Maturing a nanobody against ribosomal protein eL31, one step at a time

The target is eL31, a protein of the large ribosomal subunit, here in a version from the TACK group of archaea. The binder is a nanobody, a single antibody domain that grips its target mainly through three loops, CDR1, CDR2 and CDR3. Both chains are numbered sequentially from their first residue.

Target sequence: MEERLLVIPLKRAYYYTRWRRVEKAVKLLKEKVAKHMKAKEVKLSTAVNEALWSRGAQKPPRRLEVKAVKDEDGVVWVRLQSEETS

Starting nanobody sequence: QVQLVESGGGSVQAGGSLRLSCVASGDTYYIFAMGWFRQAPGKEREGVAALDLFERRTYYADSVKGRFTVSLDNAKNTVYLQMNSLKPEDTALYYCAAAPPSKGRRLRVSTYKYWGQGTQVTVSA

Computed backbone of the complex, before any changes:
Amino acid sequence: MEERLLVIPLKRAYYYTRWRRVEKAVKLLKEKVAKHMKAKEVKLSTAVNEALWSRGAQKPPRRLEVKAVKDEDGVVWVRLQSEETS
Amino acid sequence: QVQLVESGGGSVQAGGSLRLSCVASGDTYYIFAMGWFRQAPGKEREGVAALDLFERRTYYADSVKGRFTVSLDNAKNTVYLQMNSLKPEDTALYYCAAAPPSKGRRLRVSTYKYWGQGTQVTVSA
Repeated sequence: MEERLLVIPLKRAYYYTRWRRVEKAVKLLKEKVAKHMKAKEVKLSTAVNEALWSRGAQKPPRRLEVKAVKDEDGVVWVRLQSEETS
Repeated sequence: QVQLVESGGGSVQAGGSLRLSCVASGDTYYIFAMGWFRQAPGKEREGVAALDLFERRTYYADSVKGRFTVSLDNAKNTVYLQMNSLKPEDTALYYCAAAPPSKGRRLRVSTYKYWGQGTQVTVSA
């Protein structure tokens, strides 16, 4: 398994109309993580989604600190760096 | 490398309760699911209850829904299985299991990489 601690800037989501900002932030996060990790697919934990949507559709965080783990199949699993684990 | 140690098994009469514990140690930051499985003599190991730690969801076999509850104590790295209203059919060797990241279904044996030694639960009529 390969893992990385990443700080992903998401401020480009604010270039879009306010109703689309978090939707674009989700896409941007997945794109940047996929590039960093050469992922075939990127999956976000519930905590990551909550962080992106926590202030409604118009106010995504401008950056997100994540931990990305790539599995044997090339799927990257993204948690918050602050996220509790088992 | 993850180690799992179960405890809490024993004998009870039908209608009774037991709480199983499973302590996880080692490289637990790679664990995305934990589950309880059981195997009765002459039968295949089957999923009983599981926690998906990535999506924060619980899963139960139909035969135990409403009677068993799986839970987690993050501070102790311990998963529990509270078993209420026990039936003789619940008699089995119960295993704790842990899974790395994967798309596998949470009650399937093949999803899980790390296994405990098992703890016996015996329910008498």

Structures and outcomes alike are computed, not measured: the effect of each replacement is inferred from how a structure prediction model rates the interface.

In the starting model, all three loops touch the target. In CDR1, binder Tyr30 leans on target Met1, Glu3 and Val69 and hydrogen-bonds to Glu3, while binder Phe32 rests against target Trp77 and Arg79. In CDR2, binder Phe54 lies among target Lys43, Leu44, Ser45, Trp77, Val78 and Arg79, and binder Arg56 forms a salt bridge with target Glu50. In CDR3, binder Pro100 and Pro101 sit against target Met1, and binder Lys103 forms a salt bridge with target Glu41. Each step below alters the parent sequence, meaning the best design so far, and is compared with it.

Step 1 takes two replacements, p.Tyr30His in CDR1 and p.Leu53Glu in CDR2. Applied to the parent sequence, the pair is predicted to disfavor binding, so the parent stays. Tyr30 had its hydrogen bond to target Glu3 and its packing; His30 keeps only a light touch on target Met1. Leu53 rested on target Ser86, whereas Glu53 just grazes target Arg79. Two hydrogen bonds elsewhere also vanish, from the backbone of binder Ile31 to target Arg79 and from binder Asn74 to target Glu84. The likely reason is this general loss of contact, though the two replacements cannot be told apart.

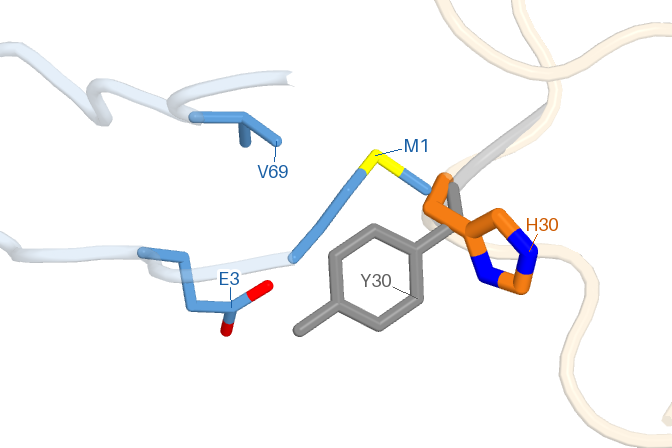
Close-up of p.Tyr30His, with the old side chain in gray, the new one in orange and target residues Met1, Glu3 and Val69 in blue. In every panel, a dashed line is a polar contact in that particular model; the text goes by what most predictions agree on, which may be fewer bonds.

Step 2 combines p.Phe32Arg, p.Phe54Ser and, in CDR3, p.Ser102Tyr. With these three, the predicted affinity of the binder for the target falls steeply, and the parent sequence is kept. The model does not settle on a trustworthy placement for the variant, so only the old contacts can be read. Phe32 lay against target Trp77 and Arg79, Phe54 filled the broad patch from Lys43 to Arg79, and Ser102 made slight contact with target Asp71 and Trp77. Serine is probably too small and polar to replace the aromatic ring of Phe54, but the blame may be shared.

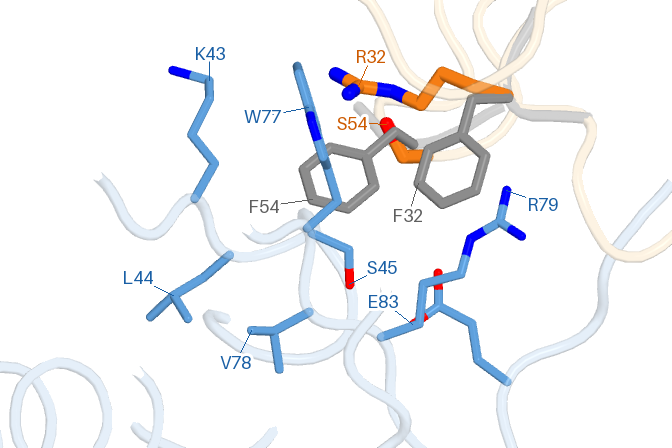
Close-up of p.Phe54Ser and p.Phe32Arg laid onto the parent's pose, with target residues Lys43, Leu44, Ser45, Trp77, Val78, Arg79 and Glu83.

Step 3 pairs p.Tyr30Lys with p.Lys103Tyr. Against the target, this variant is predicted to perform on par with the parent sequence, which is retained. Lys30 still rests on target Met1 but gives up Glu3 and Val69. Tyr103 trades the salt bridge with target Glu41 for hydrogen bonds to Glu41 and Lys43, and still lies against Lys43 and Trp77. Nearby, binder Tyr29 gains a hydrogen bond to the backbone of target Met1 and packing on Glu2 and Glu3, while its backbone bond to Arg79 and the bond from binder Asn74 to Glu84 disappear. Gains and losses seem to offset each other.

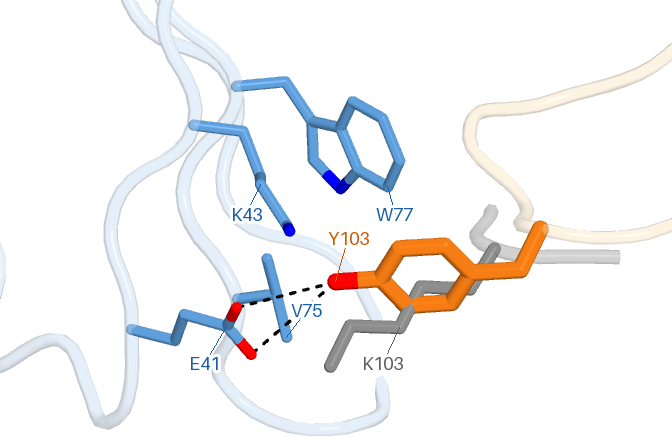
Close-up of p.Lys103Tyr, with target residues Glu41, Lys43, Val75 and Trp77.

In step 4 the binder is altered by p.Tyr30Arg, p.Arg56Gly and p.Lys103Arg. Its predicted grip on the target is thereby loosened severely, and the parent sequence carries on. No reliable arrangement of the new side chains emerges. In the parent, Arg56 bridges to target Glu50 and rests on Thr46. Glycine has no side chain to do either, which may account for part of the drop. The exchange at 103 at least preserves the positive charge facing target Glu41. The set does not reveal how much each replacement costs.

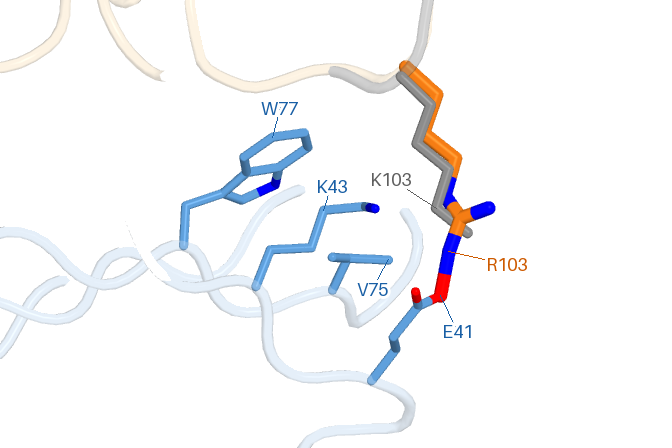
Close-up of p.Lys103Arg, with target residues Glu41, Lys43, Val75 and Trp77.

In step 5 it is p.Tyr30Asn and p.Phe32Ile, both in CDR1, whose consequences are reported: binding is predicted to improve, and the variant becomes the new parent sequence. Asn30 gives up the tyrosine's packing on target Met1 and Val69, but it hydrogen-bonds to both Glu3 and Lys67. A small polar side chain plausibly suits this charged pair. Ile32 loses the contact with target Trp77 and only brushes Arg79, so the contacts do not show whether it helps.

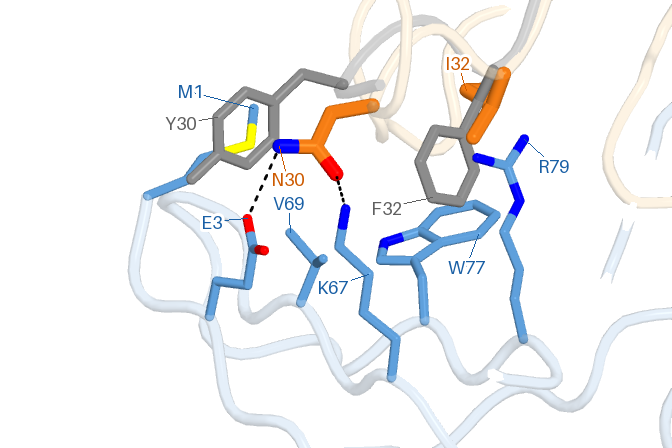
Close-up of p.Tyr30Asn and p.Phe32Ile, with target residues Met1, Glu3, Lys67, Val69, Trp77 and Arg79.

Step 6 makes p.Asn30Leu and p.Ser102Val. Applied to the parent sequence, they are predicted to disfavor binding strongly, and the parent stands. The variant's pose is too uncertain to interpret. What is at stake is the pair of hydrogen bonds from Asn30 to target Glu3 and Lys67, which a leucine side chain cannot make; this probably contributes. Ser102 had only slight contact with target Asp71 and Trp77, and the effect of valine there remains unseparated.

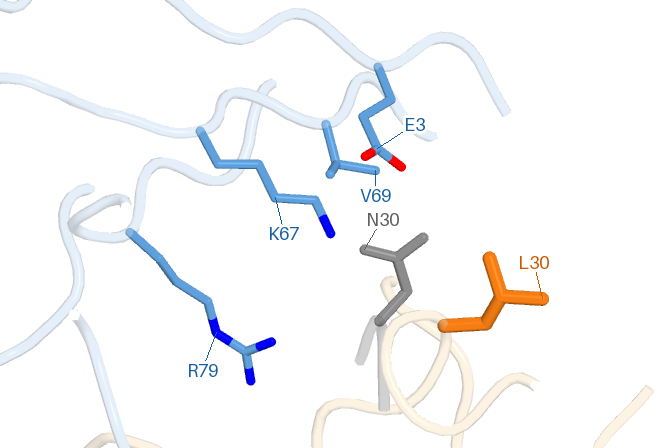
Close-up of p.Asn30Leu laid onto the parent's pose, with target residues Glu3, Lys67, Val69 and Arg79.

Step 7 brings p.Asn30Trp, p.Ile32Glu and p.Ser102Leu. With them, the predicted affinity for the target drops a long way, and the parent sequence is unchanged. Again the model offers no dependable view of the new contacts. Asn30 had been hydrogen-bonded to target Glu3 and Lys67, while Ile32 and Ser102 touched the target only lightly. One possible reason is that Glu32 puts a negative charge where an oily side chain had been, but any of the three could be responsible.

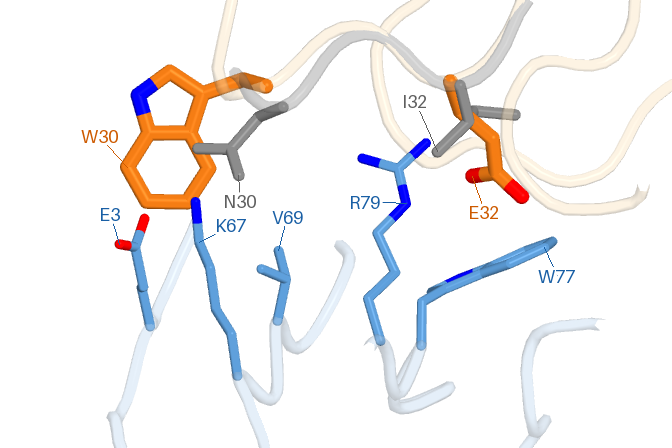
Close-up of p.Asn30Trp and p.Ile32Glu laid onto the parent's pose, with target residues Glu3, Lys67, Val69, Trp77 and Arg79.

Step 8 tests p.Ile31Gly, p.Phe54Arg and p.Ser102Lys. Against the target, the variant is predicted to perform far worse than the parent sequence, which remains in place. Its geometry is unresolved. In the parent, the backbone of Ile31 hydrogen-bonds to target Arg79, and Phe54 covers its broad patch. Arg54 would bring positive charge close to target Lys43 and Arg79, so repulsion is a reasonable suspicion, though not an isolated cause.

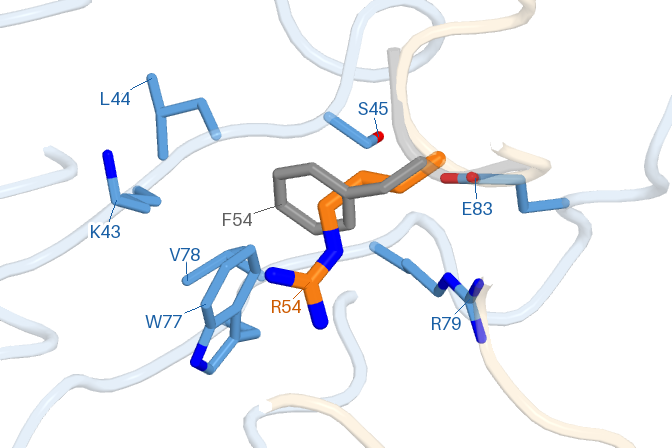
Close-up of p.Phe54Arg laid onto the parent's pose, with target residues Lys43, Leu44, Ser45, Trp77, Val78, Arg79 and Glu83.

In step 9 the binder is altered by p.Leu53Arg and p.Pro100Ile. Its predicted grip on the target is kept about as it was, and the parent sequence is not replaced. Leu53 merely skimmed target Arg79 and Glu83; Arg53 reaches target Thr85, lying against it and hydrogen-bonding to both its backbone and its side chain. Ile100 rests on target Met1 just as Pro100 did. Meanwhile the backbone of binder Ile31 loses its hydrogen bond to target Arg79, which may cancel the gain at 53.

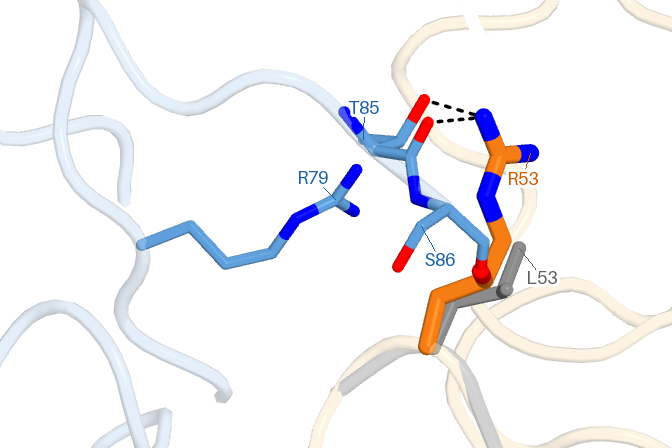
Close-up of p.Leu53Arg, with target residues Arg79, Thr85 and Ser86.

In step 10 it is p.Tyr29Leu, p.Pro100Leu and p.Lys103Arg whose consequences are reported: binding is predicted to improve, and this variant is the new parent sequence. Tyr29 leaned on target Lys67 and hydrogen-bonded through its backbone to Arg79; the backbone of Leu29 bonds to Lys67 instead. Leu100 still sits on target Met1. Arg103 keeps the salt bridge with target Glu41 but sheds the packing on Lys43 and Trp77. These contacts do not explain the gain. They do show that arginine at 103, also present in step 4, can belong to a favorable set.

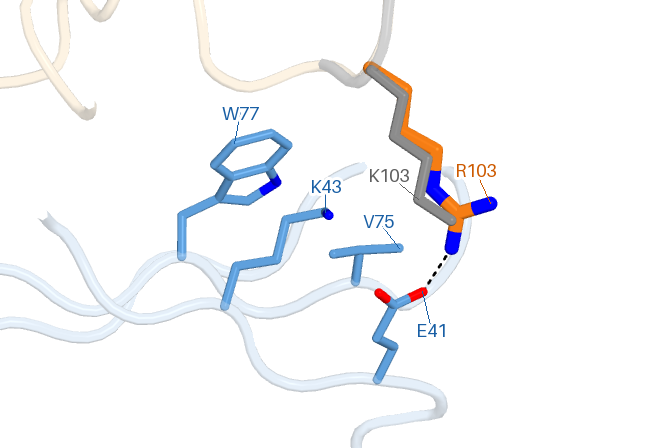
Close-up of p.Lys103Arg, with target residues Glu41, Lys43, Val75 and Trp77.

Step 11 applies p.Ile31Leu, p.Leu100Pro and p.Arg106Lys to the parent sequence. The set is predicted to be roughly binding-neutral, and the parent is retained. Leu31 preserves the backbone hydrogen bond to target Arg79, and Pro100 still rests on Met1. Arg106 had only grazed target Trp77, and Lys106 has no lasting contact. Elsewhere, binder Asn74 gains a hydrogen bond to the backbone of target Ser86, while the backbone of Leu29 loses its bond to Lys67. The new side chains resemble the old in character, which fits the small effect.

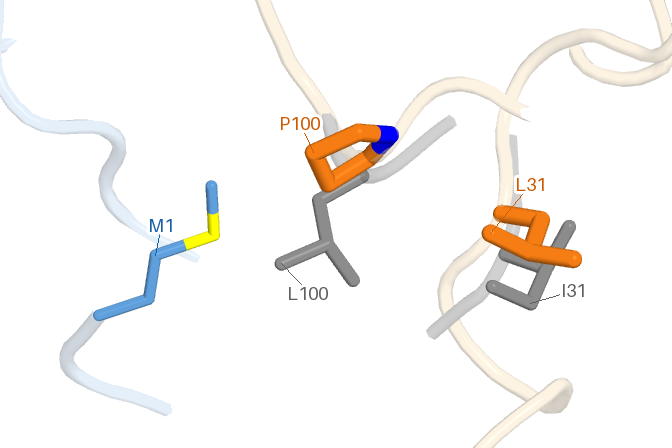
Close-up of p.Ile31Leu and p.Leu100Pro, with target residue Met1.

Step 12 introduces p.Ile31Tyr, p.Phe54Leu and p.Pro101Asp. With these, the predicted affinity for the target falls sharply, leaving the parent sequence as it was. The variant cannot be placed with confidence. The parent's Pro101 nestles against target Met1, Val69 and Trp77, and Phe54 covers its usual patch. Aspartate probably fits poorly among those largely nonpolar neighbors, but the loss of the ring at 54 could matter as much.

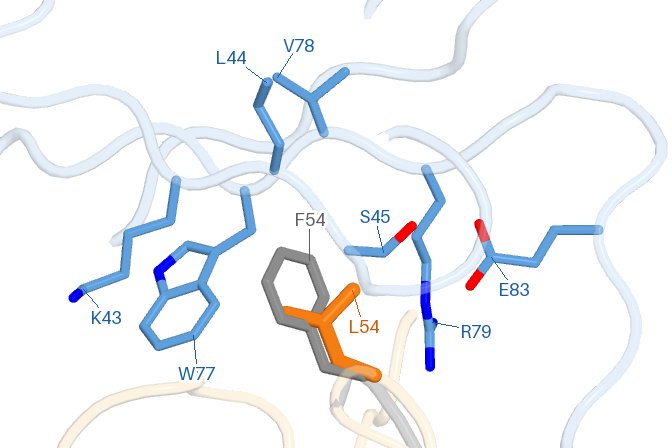
Close-up of p.Phe54Leu laid onto the parent's pose, with target residues Lys43, Leu44, Ser45, Trp77, Val78, Arg79 and Glu83.

Step 13 joins p.Ile31Thr to p.Ser102Arg. Against the target, this variant is predicted to perform much worse than the parent sequence, which continues. The modelled interface is not clear enough to show what the new residues do. The recorded contact of Ile31 comes from its backbone, to target Arg79, and Ser102 only lightly meets Asp71 and Trp77. Neither contact explains so large a drop.

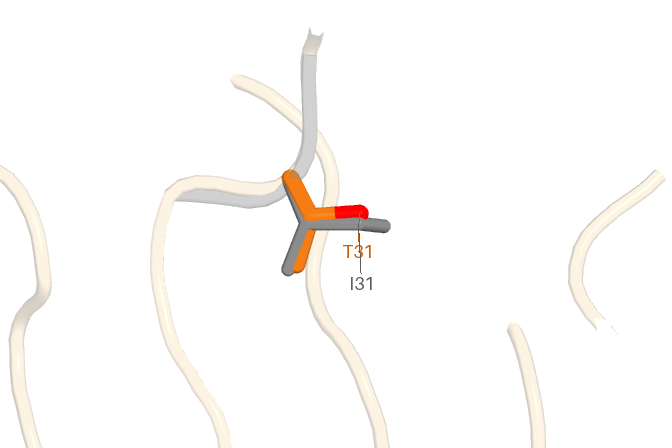
Close-up of p.Ile31Thr laid onto the parent's pose, where no target residue is close enough to be drawn.

In step 14 the binder is altered by p.Leu29Tyr, p.Asn30Asp and p.Arg103Asn. Its predicted grip on the target is thereby greatly loosened, and the parent sequence holds its place. The new contacts remain undefined. The parent has a backbone hydrogen bond from Leu29 to target Lys67, the paired bonds of Asn30, and the salt bridge from Arg103 to Glu41. Asp30 would set a negative charge near target Glu3, a likely source of repulsion, though the other two replacements may weigh just as much.

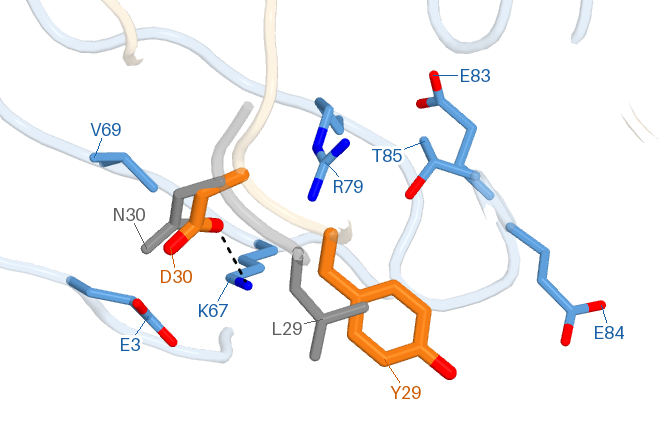
Close-up of p.Asn30Asp and p.Leu29Tyr, with target residues Glu3, Lys67, Val69, Arg79, Glu83, Glu84 and Thr85.

In step 15 it is p.Asn30Asp, p.Phe54Leu and p.Arg103Val whose consequences are reported: binding is predicted to worsen greatly, and the parent sequence is kept. The prediction gives no firm position for the three new side chains. They replace the hydrogen bonds to target Glu3 and Lys67, the aromatic contact across Lys43 to Arg79, and the salt bridge with Glu41. Valine has no charge with which to answer Glu41, so that bridge must be lost. How the damage divides is unknown.

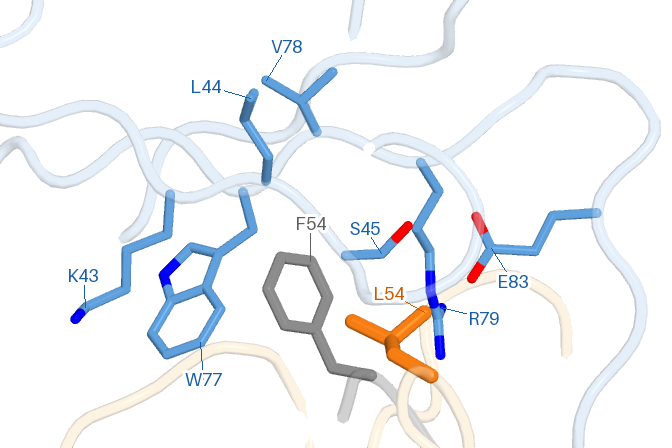
Close-up of p.Phe54Leu laid onto the parent's pose, with target residues Lys43, Leu44, Ser45, Trp77, Val78, Arg79 and Glu83.

Step 16 makes p.Asn30Ile, p.Glu55Pro and p.Arg106Tyr. Applied to the parent sequence, they are predicted to disfavor binding heavily, and the parent remains. The model is unsure where the altered loops go. Glu55 had offered its backbone to target Thr46 in a hydrogen bond, and Arg106 had brushed Trp77. Isoleucine's side chain cannot replace the hydrogen bonds of Asn30 to target Glu3 and Lys67, which is one probable cost among several.

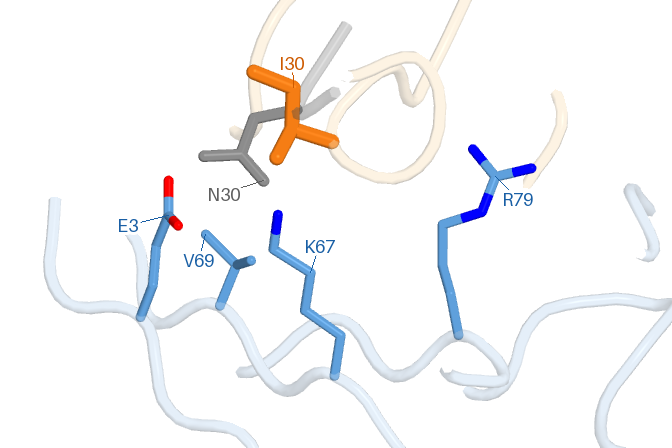
Close-up of p.Asn30Ile, with target residues Glu3, Lys67, Val69 and Arg79.

Step 17 brings p.Thr28Gln and p.Met34Tyr in CDR1 and p.Glu55Asp in CDR2. With them, the predicted affinity for the target rises, and the variant becomes the parent sequence. Asp55 keeps the backbone hydrogen bond to target Thr46 and the negative charge of glutamate on a shorter side chain. Positions 28 and 34 have no lasting contact with the target before or after. The contacts therefore leave the improvement unexplained.

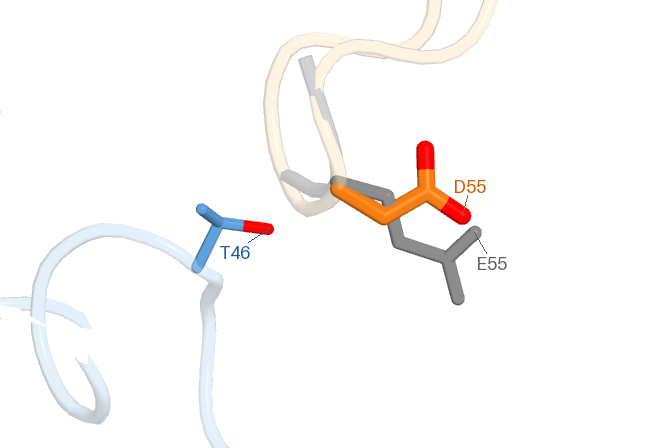
Close-up of p.Glu55Asp, with target residue Thr46.

Step 18 combines p.Asp55Trp, p.Arg56Asn and p.Leu100Thr. Against the target, the variant is predicted to perform worse than the parent sequence, which stays. Trp55 adds packing on target Lys43 and keeps the backbone hydrogen bond to Thr46, and Thr100 still rests on Met1. Asn56, however, only skims Thr46 and, being uncharged, cannot bridge to Glu50. That lost salt bridge is the most visible cost, though not a proven cause.

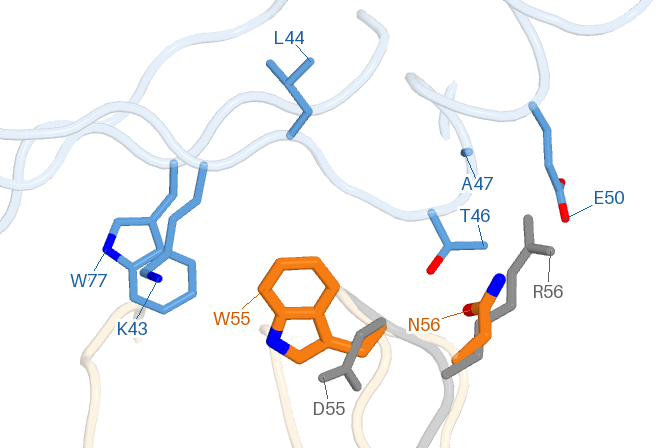
Close-up of p.Asp55Trp and p.Arg56Asn, with target residues Lys43, Leu44, Thr46, Ala47, Glu50 and Trp77.

In step 19 the binder is altered by p.Leu29Phe and p.Asn30Tyr. Its predicted grip on the target is thereby loosened, and the parent sequence is unchanged. Phe29 adds packing on target Leu5 and Lys67 and keeps its backbone bond to Lys67. Tyr30 leans on Glu3 and Val69 and still hydrogen-bonds to Glu3, but no longer to Lys67, and binder Phe54 loses touch with Val78. Extra aromatic surface evidently does not make up the difference; the missing bond to Lys67 may be part of it.

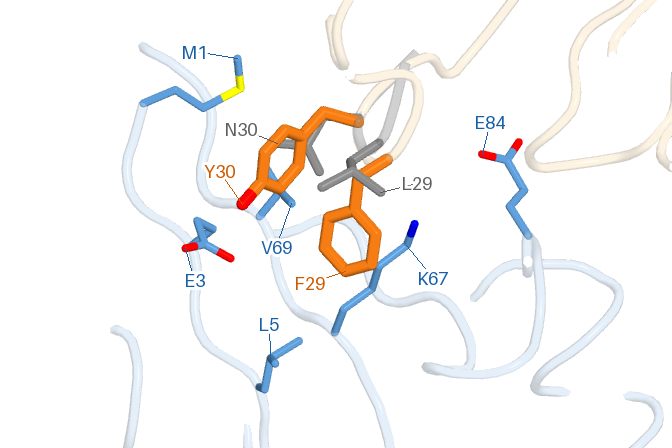
Close-up of p.Asn30Tyr and p.Leu29Phe, with target residues Met1, Glu3, Leu5, Lys67, Val69 and Glu84.

The best design overall is the parent sequence set in step 17, predicted to bind far better than the starting nanobody. It carries Gln28, Leu29, Asn30, Ile32, Tyr34, Asp55, Leu100 and Arg103.

Final nanobody sequence: QVQLVESGGGSVQAGGSLRLSCVASGDQLNIIAYGWFRQAPGKEREGVAALDLFDRRTYYADSVKGRFTVSLDNAKNTVYLQMNSLKPEDTALYYCAAALPSRGRRLRVSTYKYWGQGTQVTVSA

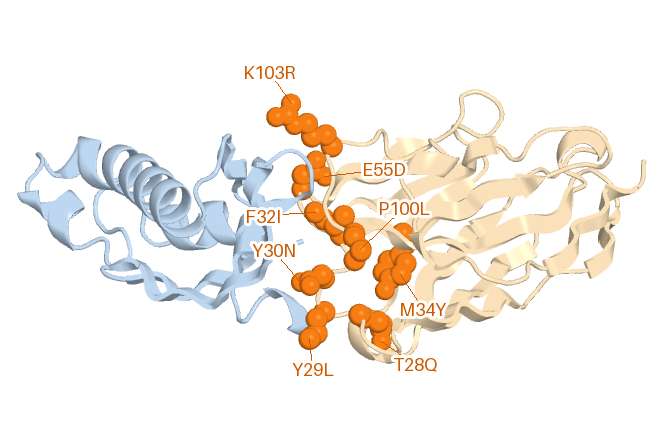
The whole final complex, with the target in pale blue, the binder in pale orange and the side chains that differ from the start as orange spheres.

What does this target want from a binder? The predictions favor an aromatic anchor at binder position 54, set against target Lys43 to Ser45 and Trp77 to Arg79: every set that replaced Phe54, with serine, arginine or leucine, fell far. They favor arginine at 56 to pair with target Glu50, and a positive charge at 103 to pair with Glu41. Tyrosine at 103 held level in one set, while asparagine and valine appeared only in sets that fell far.

At position 30, facing target Glu3 and Lys67, the predictions favor asparagine, a small, uncharged, polar side chain. Sets with aspartate, leucine, isoleucine or tryptophan there did much worse. Near target Met1 and Trp77, they favor nonpolar side chains: isoleucine at 32 rather than a charge, proline at 101 rather than aspartate, and leucine, isoleucine or proline at 100. Position 31 accepts isoleucine or leucine, and 55 suits aspartate, whose backbone meets Thr46; proline at 55 is best avoided. Serine at 102 is safest left alone, since every set that changed it fell far, although its contacts do not say why. Because the replacements came in groups, these are leanings for each position, not isolated effects.